Engineer: The target is a bacterial NTP pyrophosphohydrolase MazG putative catalytic core domain-containing protein.

Target sequence: MALNHRAIGLANELGELSEIIVKIKKLPINNSKRINIIEELGDMCWYLAGVARFLGQDIKPKKVLQYQIHNASDLHQLITKMAIQIGKITEIIKAATYFGKPINCKELSTAFDKLVFAISYLCKTINVSLEAVLKKNIDKLRIRYPEKFTEEKALNRDRSQERKALSK

Starting minibinder: MLIDKFNLQSDSKIDVKDIISKLKSMSNKELKEVRQQVFDHVAKSGKIITKAFLILVEISELLNSR

Analyst: All structures and binding outcomes here are computed predictions, not measurements.

Engineer: Does V16I/L56I in the binder leave the target bound more firmly than the starting design does?

Analyst: No, less firmly, as modelled. Binder I16 keeps valine's contacts with target G56 and Q57, while binder K17 loses G56. At position 56, isoleucine holds target I138 but not L141. Which loss matters is unclear; the starting design remains the incumbent.

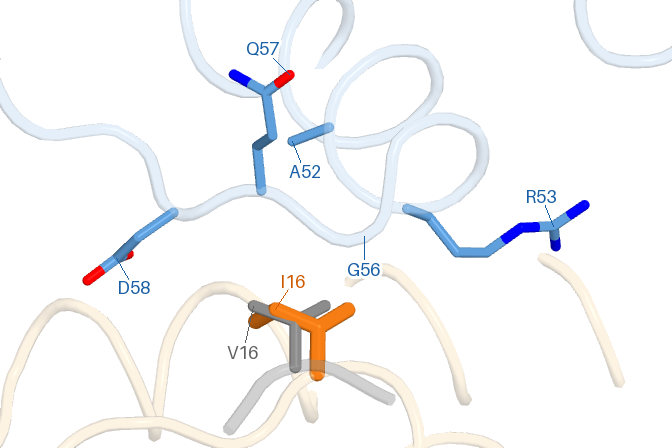
V16I beside target G56 and Q57, with the old side chain gray, the new orange and target residues blue. These views use one predicted model apiece and draw its polar contacts as dashes; the text follows the consensus of the predictions, so the two can differ.

Engineer: Does A43L/F53L/E61P retain less affinity than the incumbent?

Analyst: Yes, far less is predicted, with no reliable pose. Binder A43 only grazes the target, but F53 nestles among target W46, L134 and I138, and binder E61 pairs with target R6. Shrinking the ring and putting proline in a helix could both hurt.

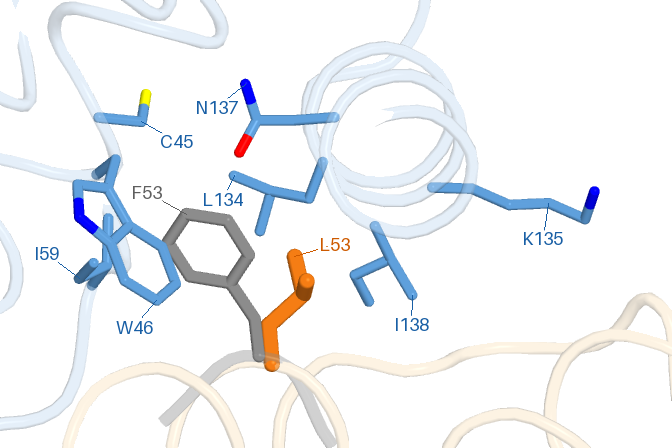
F53L laid onto the incumbent's pose, near target W46, L134 and I138.

Engineer: Tell me whether I14K/I49M gains or loses affinity.

Analyst: It loses much predicted affinity. Binder I14 rests on target D58, and binder I49 on target E131, L134 and K135. Neither flexible replacement keeps a steady contact, and a new salt bridge from binder D11 to target K60 apparently cannot compensate.

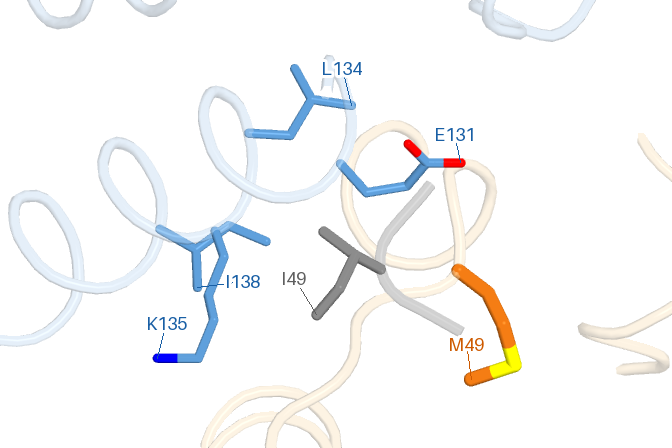
I49M with target E131, L134 and K135.

Engineer: How would K32N/F39V/I49E change engagement with the target?

Analyst: It greatly weakens modelled engagement, leaving the pose uncertain. Binder K32 has no steady partner, but F39 lies against target I138, L141, R142 and Y145. Valine probably underfills that patch, while glutamate at 49 would bring charge near hydrophobic target L134.

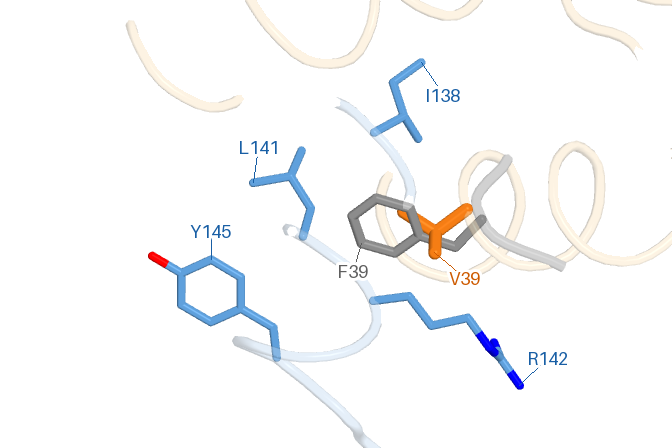
F39V with target I138, L141, R142 and Y145.

Engineer: Is K32E/R35Y/L54I something I'd regret ordering?

Analyst: Probably; predicted binding gets much worse. Position 32 stays free, and tyrosine at 35 adds target F149 to arginine's Y145 contact. However, binder F39 loses target Y145, and position 54 loses target I59, so disturbed packing may contribute.

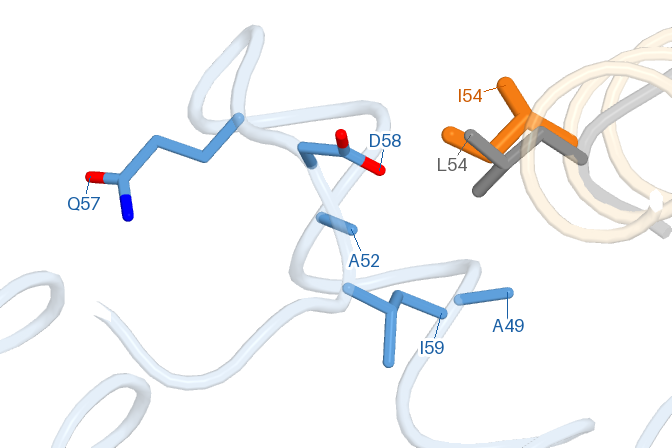
L54I near target Q57, D58 and I59.

Engineer: How does F39Q/A43V/E61K alter recognition of the target?

Analyst: Predicted recognition worsens sharply, and the pose changes. Binder Q39 and V43 find no steady partners, while K61 trades target R6 for V22, H76 and T80. Losing the aromatic ring and reversing a paired charge plausibly undermine the original site.

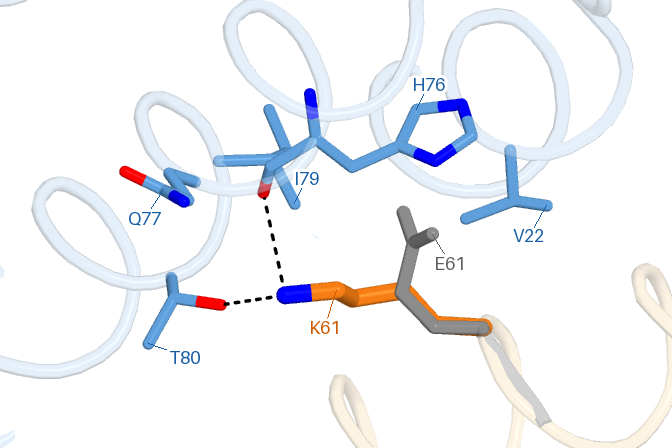
E61K near target V22, H76 and T80, with the old binder laid onto the new pose.

Engineer: Does G46Q/V57M hold the target more firmly?

Analyst: No, far less firmly by prediction. Binder loop residue G46 skims target K135, and binder V57 sits against target W46 and A49. Without a trustworthy new pose, the cause stays unresolved.

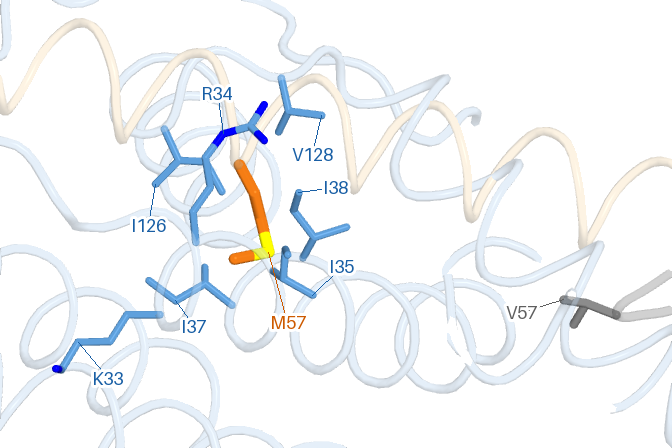
V57M laid onto the incumbent's pose, with target K33, R34 and I35 among the residues drawn.

Engineer: Does K24E/A52M/E61Q retain less affinity?

Analyst: Yes, less is expected. Binder E24 turns a repulsion with target R53 into a salt bridge, and M52 loses alanine's faint contact with target I138. Binder Q61 only hydrogen-bonds to target R6; losing the charge pair there may outweigh the new one.

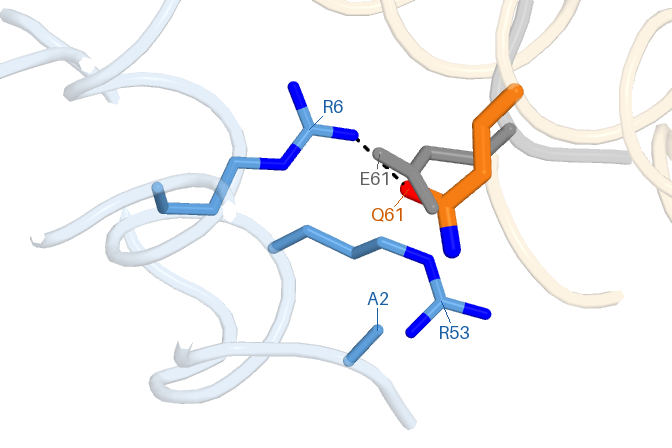
E61Q with target R6 and R53.

Engineer: Does V16Y/V42I/V57Y gain or lose affinity?

Analyst: It loses heavily in the prediction. Both tyrosines reach target R53, and binder Y57 hydrogen-bonds to target R6. Yet position 42 loses target I138 and binder F53 loses target A49, suggesting that the combined bulk unsettles existing packing.

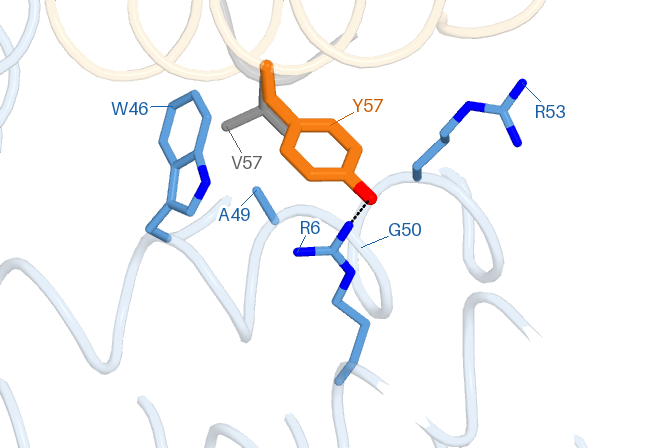
V57Y among target R6, W46, A49 and R53.

Engineer: How would D40S/I49L change engagement?

Analyst: It weakens predicted engagement. Serine forfeits aspartate's salt bridge to target R142, and binder F39 loses its backbone hydrogen bond there. Leucine keeps target E131 and K135 but misses L134. Either substitution could be responsible.

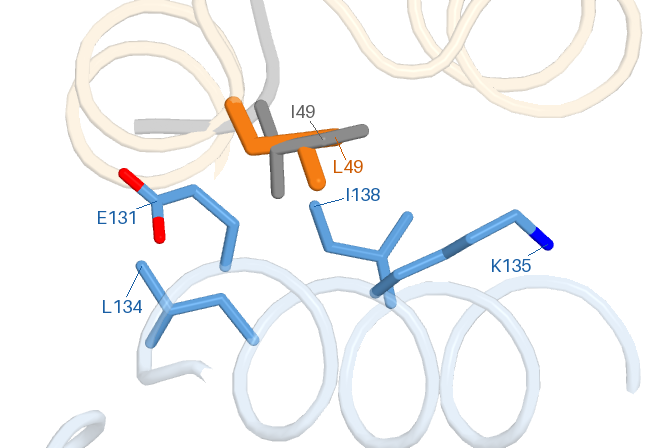
I49L with target E131, L134 and K135.

Engineer: Would I regret ordering K32Y/V57Y?

Analyst: Not really; computed binding is about unchanged, so the incumbent stays. Position 32 remains unengaged. Binder Y57 keeps valine's contacts with target W46 and A49, adds G50 and R53, and hydrogen-bonds to R6. Its tolerance here points toward V16Y, V42I or the combination in the earlier loss.

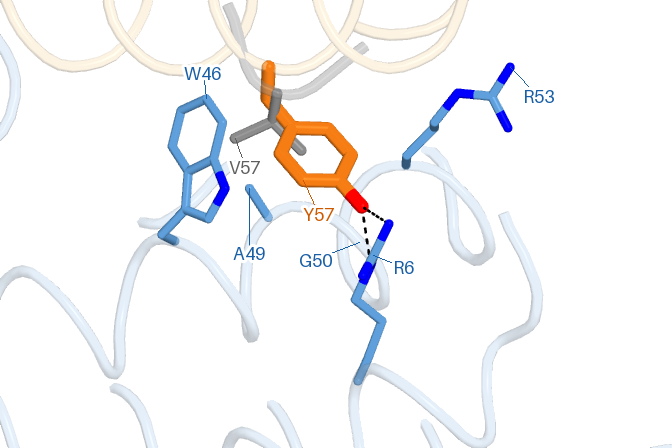
V57Y with target R6, W46, G50 and R53.

Engineer: How does K17E/F53L/E58Q alter recognition?

Analyst: Modelled recognition worsens greatly. Leucine at 53 keeps target W46, A49, L134 and I138 but misses C45, I59 and N137, suggesting an underfilled pocket. Position 17 also loses target G56, and the salt bridge from 58 to target R53 becomes a hydrogen bond, so blame cannot be isolated.

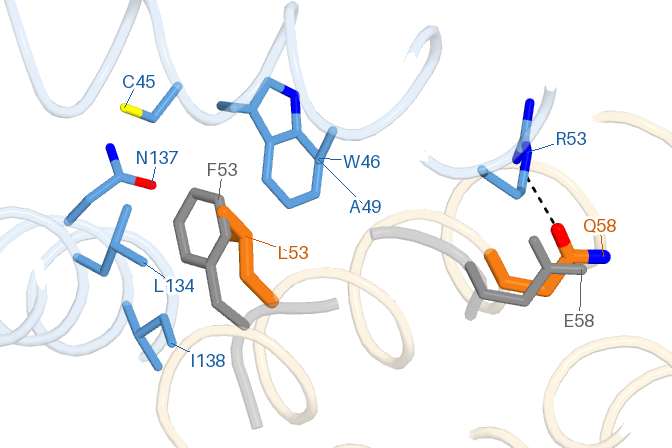
F53L/E58Q with target W46, R53, L134 and I138.

Engineer: Does T50I/N64L leave the target bound more firmly?

Analyst: Yes, more firmly as predicted, and it becomes the incumbent. Threonine at 50 touches target L134; isoleucine instead meets K60 and E131, perhaps suiting their side chains' hydrocarbon portions. Binder L54 loses target I59. Position 64 has no steady contact either way, making T50I the likelier, though unproven, contributor.

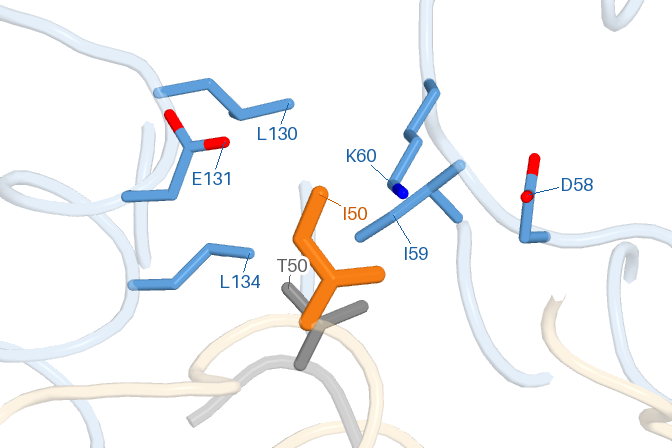
T50I near target K60, E131 and L134.

Engineer: Does adding R35M/I48G/V57N leave less affinity than this incumbent has?

Analyst: No, it holds more predicted affinity and is carried forward. Binder N57 preserves valine's packing against target W46 and A49 while hydrogen-bonding to R6 and the W46 backbone. Methionine keeps arginine's contact with target Y145, and position 48 stays unengaged. Binder D11 and S12 gain backbone hydrogen bonds to target K60. These polar additions may help, though no substitution is isolated.

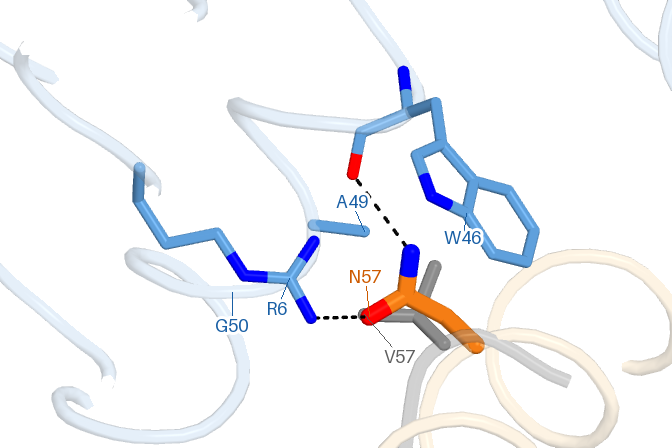
V57N with target R6, W46 and A49.

Engineer: Tell me whether V16D/L56M/E61L gains or loses affinity.

Analyst: The predicted loss is large. Aspartate gives up valine's packing along target G56 to D58, possibly repelled by D58. Methionine keeps target L141 but loses W46 and I138, and leucine cannot form glutamate's salt bridge to target R6.

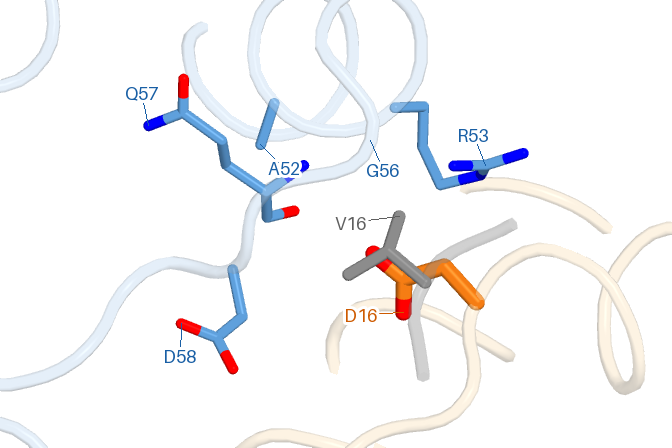
V16D beside target G56, Q57 and D58.

Engineer: How would L56I/L63F change engagement?

Analyst: Modelled engagement is about the same, so neither is kept. Isoleucine retains target W46 and I138 while dropping L141, a contact that seems dispensable in this round. Position 63 has no steady partner before or after.

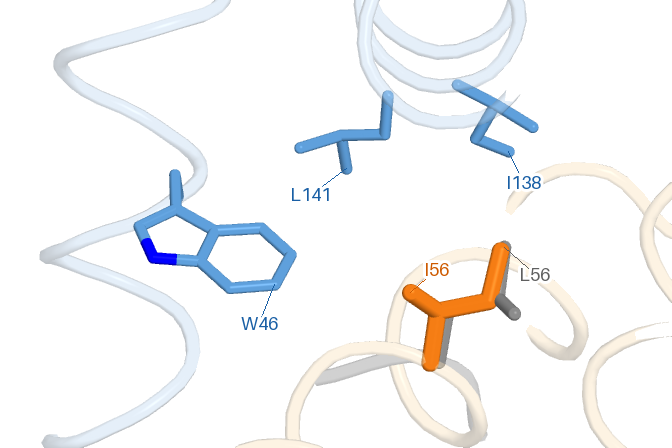
L56I with target W46, I138 and L141.

Engineer: Is F53R/E61P an order I'd regret?

Analyst: Probably; expected binding is far worse, with no dependable pose. Arginine would put charge in phenylalanine's largely hydrophobic pocket, while proline removes the salt bridge to target R6 and may distort the binder's helix.

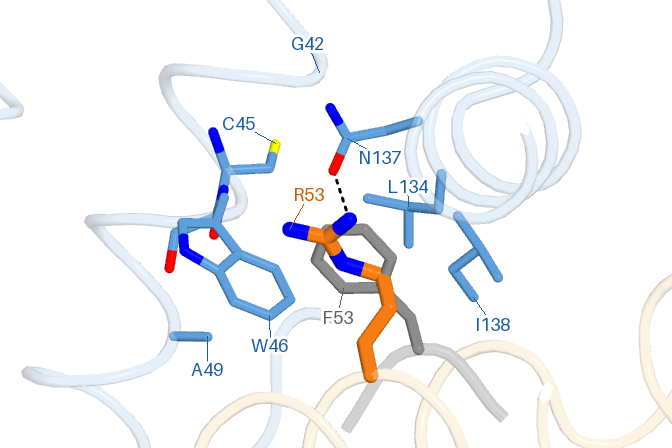
F53R with target W46, A49, L134 and I138.

Engineer: Which design comes out best overall?

Analyst: The one carrying R35M/I48G/T50I/V57N/N64L. It has a confidently modelled interface and is predicted to bind far better than the start.

Final sequence: MLIDKFNLQSDSKIDVKDIISKLKSMSNKELKEVMQQVFDHVAKSGKGIIKAFLILNEISELLLSR

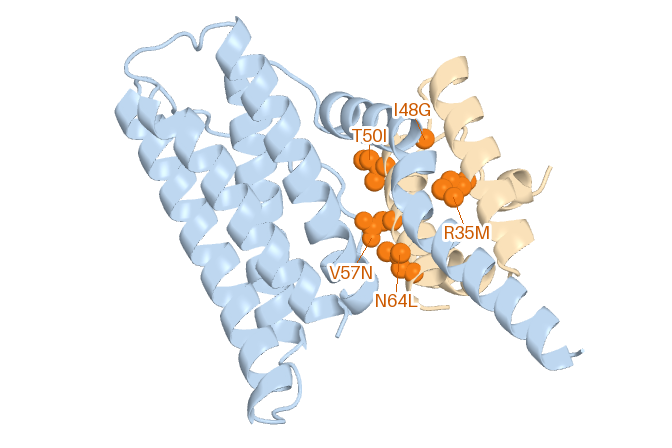
The final complex, with the target pale blue, the binder pale orange and side chains that differ from the start as orange spheres.

Engineer: What does this target want from a binder?

Analyst: The predictions favor a hydrophobic centre: binder F53 between target W46, L134 and I138, binder F39 against target I138 to R142, and isoleucines at 49 and 50 near target E131. Around it, they favor acidic binder D40, E58 and E61, paired with target R142, R53 and R6 respectively. Binder position 57 appears to suit asparagine, which both packs and hydrogen-bonds, while valine at 16 fits the target's G56 loop.

Because substitutions come in groups, these preferences are inferences. They argue against smaller or polar replacements for the phenylalanines, replacing I49, removing those acidic charges, and placing proline in the binder's last helix.